User: What surface does my 65-residue minibinder cover on its target, archaeal translation initiation factor 6?

Target: MNFQRLDLFGTQTIGVYLSTSNEYALVPHNLEEKEINAIEDTLEVKTIKTTVGESNLLGSLTEINSNGIIVSGIATEDEIDTIKENGLNFGVISEKMNTSGNLVLANDKLALTHPDLPKEELEKVEDVLDVEVIRTSISGIKTVGSAAVITNKGILLHPMVRDEKITEISNQLGIKADVGTVNYGMPLIGSGMVANDNGFLVGSRTTGPELGRLEEILYNEEV

Starting binder: DEKEIIEQIAKQFNVDPSNVSFDEETDKASIKTPNGKYVKGEVDVTDDGEAILAASFEVIDDEDQ

Predicted structure:
């Protein structure tokens, strides 16, 4: 698997700006060519340049996997048209809770969701992303997409998650689970990085020990 | 710092800072987006001072209200 350090817009919280599956990444329009190349080469994806609600917060406002895309209800018609051109299943979260990338944390088979997500929206997530959904919080954080990062092989959780909960999540998802940080101790991992099965991007202050733990948890299926 | 939080959120949403409010007591922001909708939600601030909108609870067409 690949990795690279990347800051965007002078910040390390790159997970709020980027959303990725194994084939595509949603990226803001005004990224430099070198930033686009780093994203495409590291994640092995094609980029789709867009906004959501005319904002750059694509990681917070979208959730994507290999099967579909859930987009915030603040998206404009033109933004929706751009995103839909890829032939994936498509849905909009239009209720009060609308930061779909923070509300939903999905791989290609399963998702964790904010425990208070209304039943109708939860069913939409299941249908669009073709996943089974589990309501939970991560270390008391209901916006599970900001508190963790997931691949089809593993999940990295907020550092304050207790061993009992780690085991529970691992059993529910059928993948490796453990705690860690990115960006020199930042606990909101989902806001601090992006990952897919091919690789990950982290902020510039991420340490060697943090990188080693990311690789072990998200990509190493075996001893 | 409330002013810095407002400015960061305004940049993230591509709006004038006058379209953003932030309540220090509840840590909630309200943003009038360019398409005329309002987004409201909690703001987390990182140790480096970066503002993160954690969740949004309301989208309305305030131009009609």
């Amino acid at each position: 698997m690949n990795f690279q350090r990347l800051d965007l817009f002078g910040t390390q919280t790159i997970g709020v700006y980027l959303s990725t599956s194994n084939e595509y990444a949603l990226v803001p329009h005004n990224l430099e060519e070198k930033e686009i190349n780093a994203i495409e080469d590291t994640l092995e994806v094609k980029t789709i340049k867009t906004t959501v609600g005319e904002s750059n917060l694509l990681g917070s406002l979208t959730e994507i996997n290999s099967n579909g895309i859930i987009v915030s209800g603040i998206a404009t018609e033109d933004e929706i048209d751009t995103i839909k051109e890829n032939g994936l299943n498509f849905g909009v979260i239009s209720e009060k809770m609308n930061t779909s990338g923070n509300l939903v944390l999905a791989n290609d088979k399963l998702a964790l969701t904010h425990p208070d997500l209304p039943k109708e929206e939860l069913e939409k997530v299941e249908d669009v992303l073709d996943v089974e959904v589990i309501r939970t919080s991560i270390s008391g954080i209901k916006t599970v997409g900001s508190a963790a990062v997931i691949t089809n092989k593993g999940i990295l959780l907020h550092p304050m998650v207790r061993d009992e909960k780690i085991t529970e999540i691992s059993n529910q998802l059928g993948i490796k689970a453990d705690v860690g940080t990115v960006n020199y101790g930042m606990p909101l991992i989902g806001s601090g990085m992006v990952a897919n099965d091919n690789g990950f991007l982290v902020g510039s202050r991420t340490t060697g020990p943090e990188l080693g733990r990311l690789e072990e948890i998200l990509y190493n299926e075996e001893v | 710092d409330e002013k810095e939080i407002i400015e960061q959120i305004a940049k993230q949403f591509n709006v004038d800072p006058s379209n953003v409010s932030f309540d220090e007591e509840t840590d909630k922001a309200s943003i009038k987006t360019p398409n005329g909708k309002y987004v409201k939600g909690e703001v987390d601030v990182t140790d480096d001072g970066e503002a993160i909108l954690a969740a949004s609870f309301e989208v309305i067409d305030d131009e009609d209200q």

Reply: It covers a patch made mostly of loops. Its first helix lies against target Asn56 and Leu57, one strand crosses target Thr11 and Thr13, and the following loop hydrogen-bonds to target Asn102. All structures and binding outcomes here are computed predictions, not measurements.

User: What does Phe13→Arg do to the binder?

Reply: Phe13, in the first helix, rests on target Ser55 and Leu57. Predicted affinity is far lower with arginine, and no reliable bound arrangement emerges. A charged group probably makes a poor partner for that leucine.

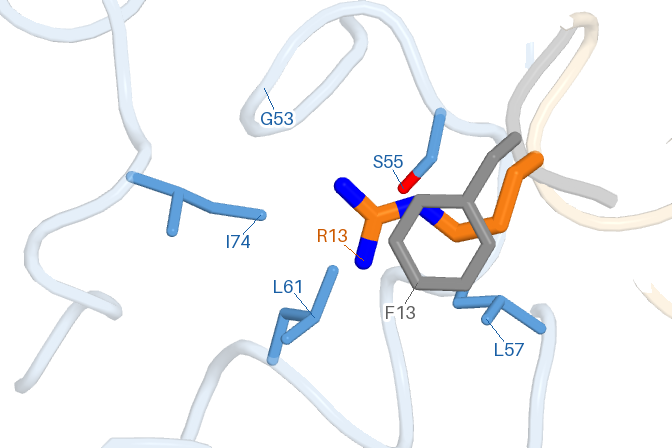
Phe13→Arg overlaid on the earlier pose near target Ser55 and Leu57, with the old side chain gray, the new one orange and target residues blue. Throughout, dashed lines are the polar contacts of just the one model drawn; the text counts only contacts that most of the models share.

User: And Glu50→Arg?

Reply: Glu50 lies on a strand against target Thr11 and Thr13. The mutation is predicted to weaken binding greatly. The binder cannot be placed with confidence, perhaps because this polar loop cannot accommodate a longer, positive side chain.

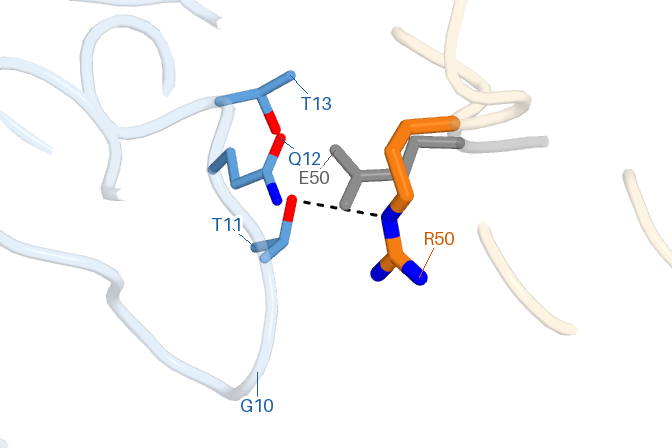
Glu50→Arg beside target Thr11, Gln12 and Thr13.

User: What about Glu58→Asn?

Reply: This strand residue only grazes target Lys96. The design is predicted to bind worse. Asparagine brushes target Asn98, and although contacts form elsewhere, binder Asp48 loses its salt bridge to target Arg205 and binder Gln12 its backbone bond to target Asn56. A shifted pose may be responsible.

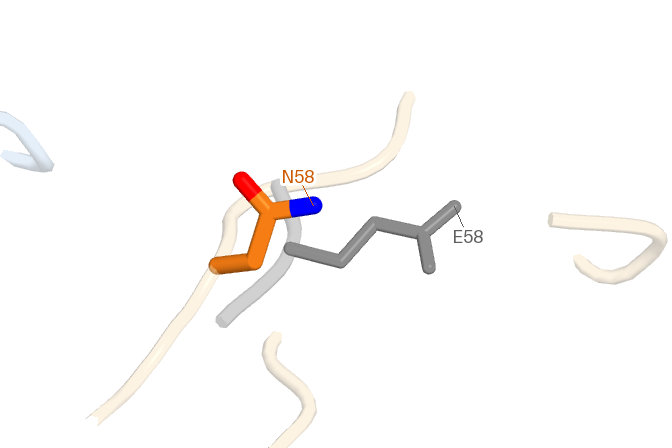
Glu58→Asn, with the old binder overlaid on the new pose.

User: How does Gln12→Asn fare?

Reply: Binder Gln12, in the first helix, touches target Leu57 and bonds backbone to backbone with target Asn56. Predicted affinity is lower. Asparagine keeps both contacts and adds packing and a hydrogen bond with target Tyr17, so the contacts do not explain the loss.

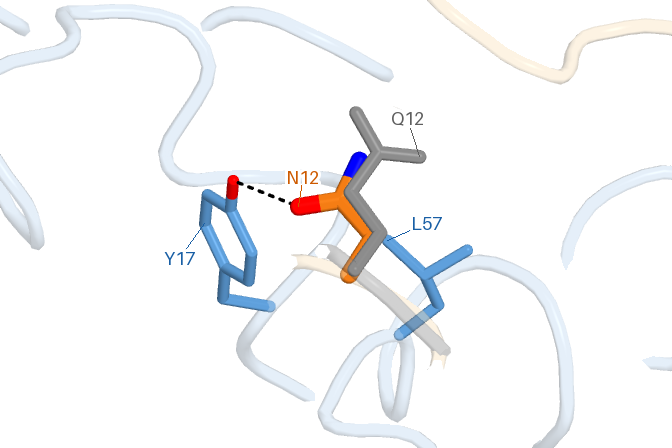
Gln12→Asn beside target Tyr17 and Leu57.

User: What happens with Val59→Lys?

Reply: Val59 sits on a strand against target Ile74. Lysine is predicted to impair binding. It retains that contact and hydrogen-bonds to the backbone of target Gly73, which may not repay the cost of placing a charge beside a hydrophobic residue.

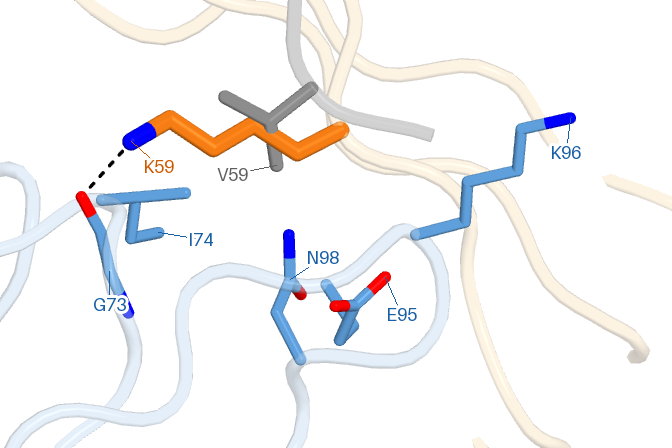
Val59→Lys near target Gly73, Ile74 and Lys96.

User: And Asp44→Trp?

Reply: Asp44, on another strand, scarcely reaches target Leu188. The mutation is predicted to be tolerated, with binding about unchanged. Tryptophan lies against target Ile141 and Leu188, so there seems to be room but little to gain. The starting binder remains the working design.

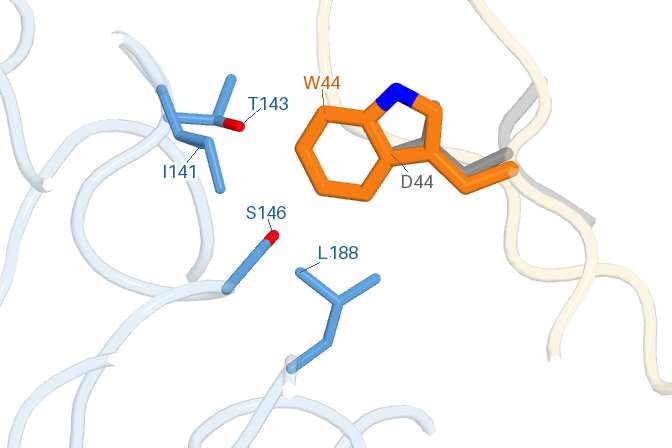
Asp44→Trp near target Ile141 and Leu188.

User: What does Phe13→Asn do?

Reply: It removes the ring resting on target Ser55 and Leu57, and is predicted to be severely damaging. No dependable pose remains. Since both a small polar residue and a long charged one fare badly, this spot probably needs a hydrophobic group.

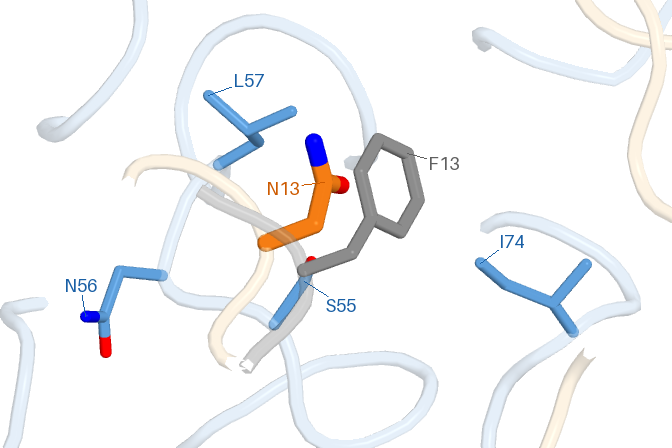
Phe13→Asn overlaid on the earlier pose near target Ser55, Asn56 and Leu57.

User: How about Asn35→Asp + Glu50→Lys?

Reply: Loop residue Asn35 skims target Thr76, while Glu50 contacts target Thr11 and Thr13. Predicted affinity is much lower, and the binder's placement becomes uncertain. The earlier arginine result casts suspicion on the positive charge at position 50, but neither mutation is isolated here.

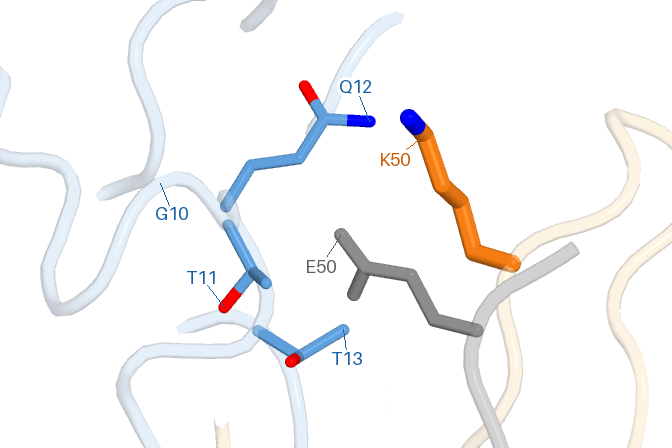
Glu50→Lys beside target Thr11, Gln12 and Thr13.

User: And Ala55→Gly?

Reply: Ala55, in a loop, lightly touches target Thr99, Asn102 and Thr143. Glycine is predicted to strengthen binding greatly. Its backbone hydrogen-bonds to target Thr99 and Asn102, probably because losing the methyl lets the loop settle closer. Binder Lys37 gains a salt bridge to target Glu95, and binder Thr46 and Ile52 reach target Met186, although binder Val59 leaves target Ile74. This becomes the working design.

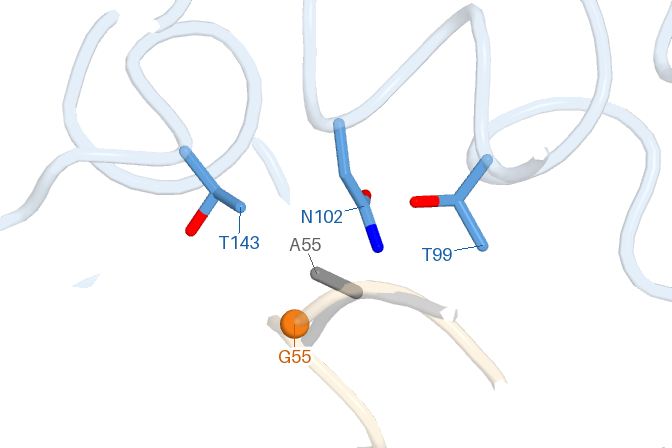
Ala55→Gly among target Thr99, Asn102 and Thr143.

User: What comes of Phe13→His + Asp48→Leu?

Reply: Phe13 contacts target Leu57, while loop residue Asp48 hydrogen-bonds to target Gln12 and pairs with target Arg205. The design is predicted to bind far worse and has no trustworthy pose. Leucine cannot make those polar bonds and histidine is less hydrophobic than phenylalanine, so either could contribute.

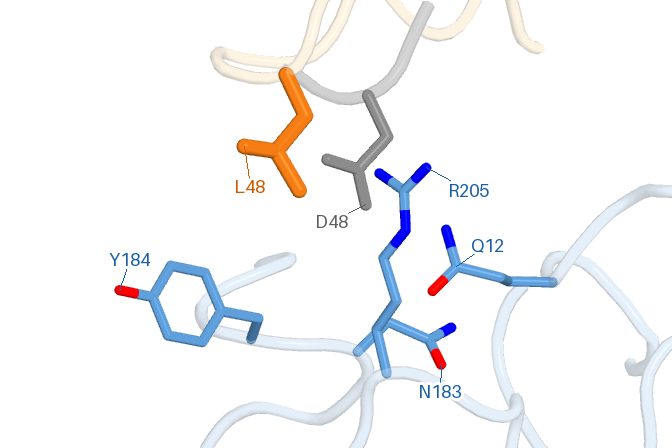
Asp48→Leu near target Gln12 and Arg205.

User: What about Asp48→Glu?

Reply: The aspartate links target Gln12 and Arg205. Lengthening it is predicted to weaken binding. Glutamate finds no stable partner, and binder Thr46 loses target Met186, though binder Glu50 gains hydrogen bonds. Reach apparently matters here as well as charge.

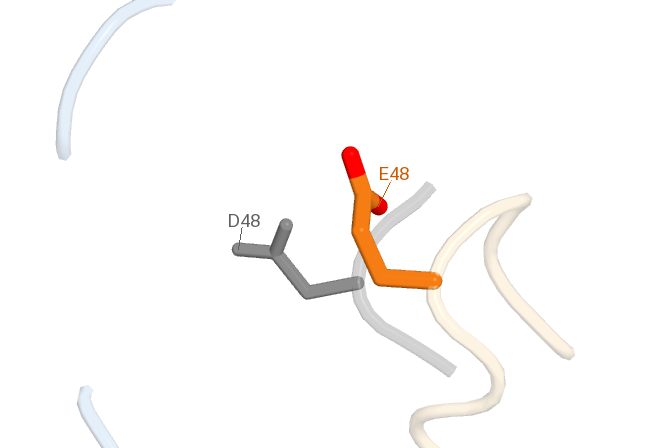
Asp48→Glu, with the old binder overlaid on the new pose.

User: How does Asn35→Leu fare?

Reply: In the working design, Asn35 just brushes target Glu54. The mutation is predicted to be advantageous and is carried forward. Leucine nestles against target Gly53, Glu54 and Thr76, while binder Lys11 meets target Phe9 and binder Asn14 bonds to the backbone of target Glu54. The benefit may come from removing a poorly paired amide from the interface.

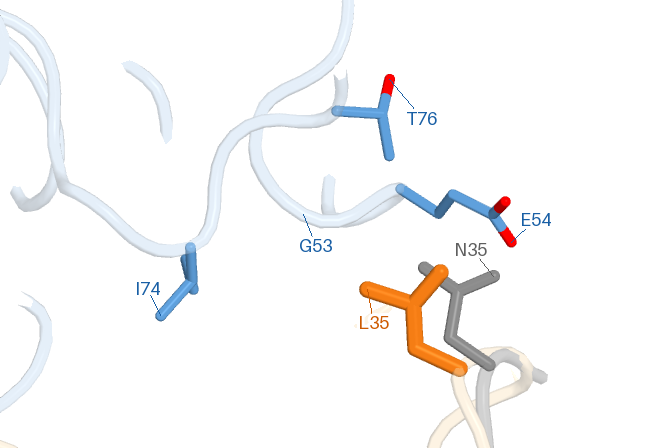
Asn35→Leu near target Gly53, Glu54 and Thr76.

User: And Lys11→Val + Pro34→Arg?

Reply: Helix residue Lys11 touches target Phe9 and bonds through its backbone to target Asn56, while loop residue Pro34 rests on target Glu54. Predicted affinity is higher, so both mutations join the working design. The new residues keep those contacts, binder Glu50 gains a hydrogen bond to target Gln12, and binder Ile52 reaches target Leu188. A subtle repositioning is plausible, but neither mutation can be credited alone.

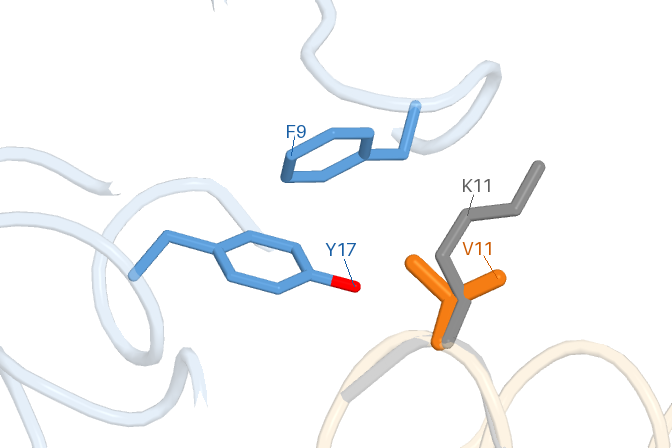
Lys11→Val beside target Phe9 and Tyr17.

User: What happens with Leu35→His + Leu53→Asn?

Reply: Leu35 covers target Gly53, Glu54 and Thr76, and loop residue Leu53 bonds through its backbone to target Asn102. Together the mutations are predicted to impair binding severely. Histidine trades the packing for a hydrogen bond to target Glu54, and asparagine adds bonds to target Ser60 and Asn102, while binder Arg34 loses target Glu54. Stripping water from these polar groups may cost more than the bonds return, though their separate effects are unknown.

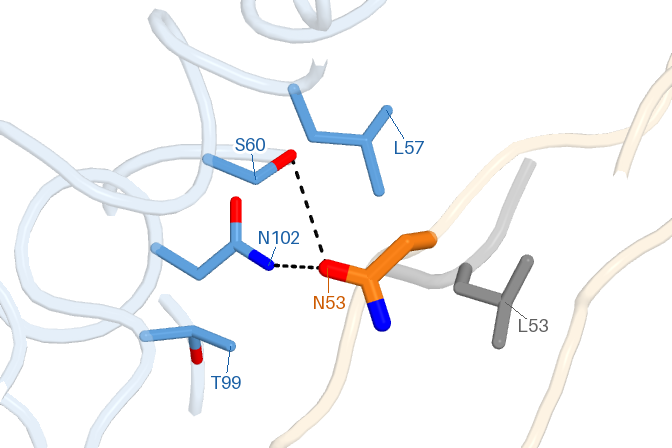
Leu53→Asn near target Leu57, Ser60 and Asn102.

User: What does Thr46→Tyr do?

Reply: Thr46 sits on a strand against target Met186. The design is predicted to bind much worse. Tyrosine spreads across target Thr13, Met186 and Leu188, but binder Gln8, Asp44 and Asp48 each lose packing. The bulky ring may push them out of position.

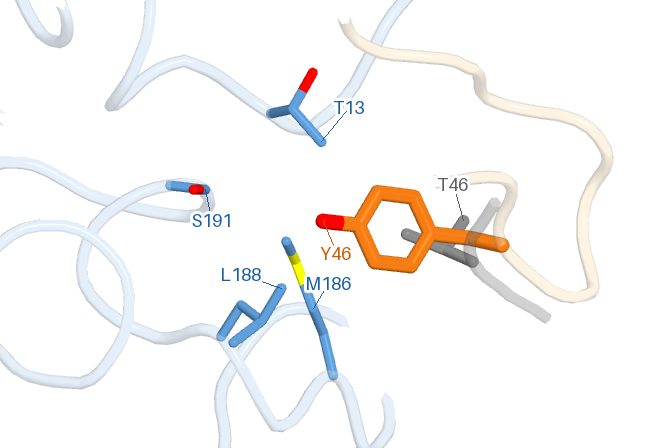
Thr46→Tyr among target Thr13, Met186 and Leu188.

User: How about Leu35→Gly?

Reply: This removes the side chain lying on target Gly53, Glu54 and Thr76. Predicted affinity is essentially unchanged, and the working design keeps leucine. Glycine makes a backbone hydrogen bond to target Glu54, so either that compensates or leucine's packing contributes little.

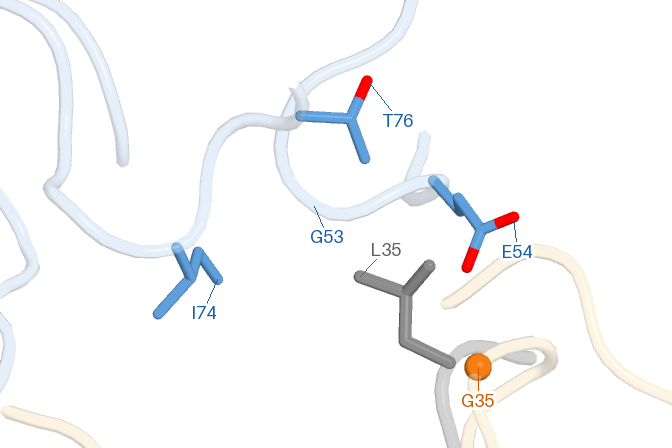
Leu35→Gly near target Gly53, Glu54 and Thr76.

User: And Gln12→Glu?

Reply: Binder Gln12 now touches target Tyr17 and Leu57 and retains its backbone bond to target Asn56. Glutamate is predicted to be highly damaging. Those contacts persist and a backbone bond to target Ser55 appears, while binder Glu50 loses a hydrogen bond to target Gln12. The contacts hardly explain so large a drop, but partly burying a negative charge might.

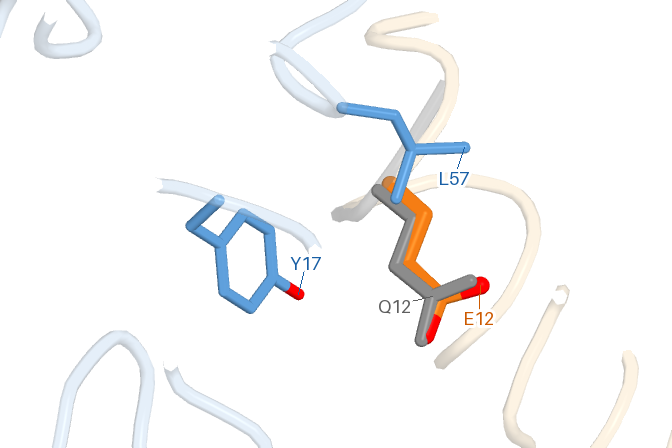
Gln12→Glu beside target Tyr17 and Leu57.

User: What about Arg34→Leu + Phe57→Leu?

Reply: Arg34 rests on target Glu54. Binder Phe57, in a loop, contacts target Leu57, Leu61 and Thr99, with a backbone bond to target Asn98. Predicted affinity is far lower. Binder Leu34 scarcely reaches target Glu54, and binder Leu57 misses both target leucines. Losing the ring's reach is a plausible cause, but binder Leu35 also loses packing, so either mutation may matter.

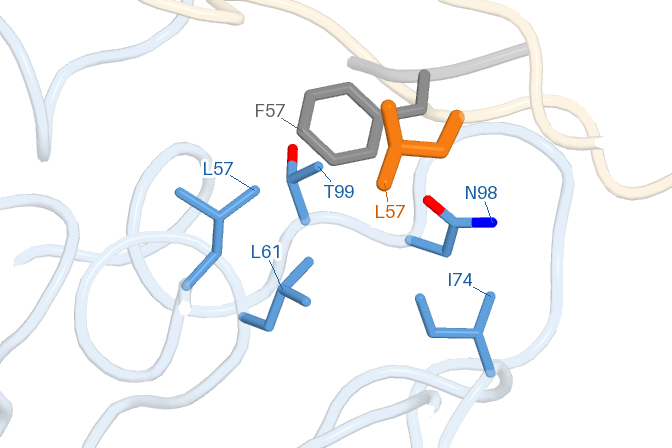
Phe57→Leu near target Leu57, Leu61 and Thr99.

User: Which design comes out best overall?

Reply: The one carrying Lys11→Val + Pro34→Arg + Asn35→Leu + Ala55→Gly. It is predicted to bind far better than the start, and its interface is modelled with confidence.

Final binder: DEKEIIEQIAVQFNVDPSNVSFDEETDKASIKTRLGKYVKGEVDVTDDGEAILAGSFEVIDDEDQ

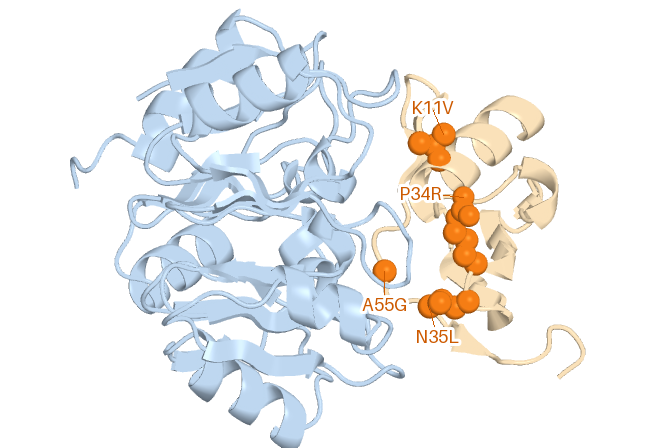
The final complex, with the target pale blue, the binder pale orange and side chains that differ from the start as orange spheres.

User: What does this target want from a binder?

Reply: The predictions favor a loop at binder positions 53 to 55 that offers its backbone to target Asn102 and nearby residues, with glycine at 55. They favor binder Phe13 and neutral Gln12 against target Leu57, and probably binder Phe57 there too, though that evidence comes from a paired mutation. Around target Gln12 they favor two acidic binder residues: the short Asp48, which pairs with target Arg205, and Glu50.

Elsewhere on the binder, leucine and glycine serve about equally at 35, Val11 and Arg34 help as a pair, and position 44 tolerates tryptophan. The predictions argue against polar or charged replacements at 13, asparagine or glutamate at 12, a longer acid at 48, positive charge at 50 or 59, asparagine at 58 and a bulky ring at 46. Extra contacts alone are a poor guide, since several designs gain hydrogen bonds or packing while their predicted affinity falls.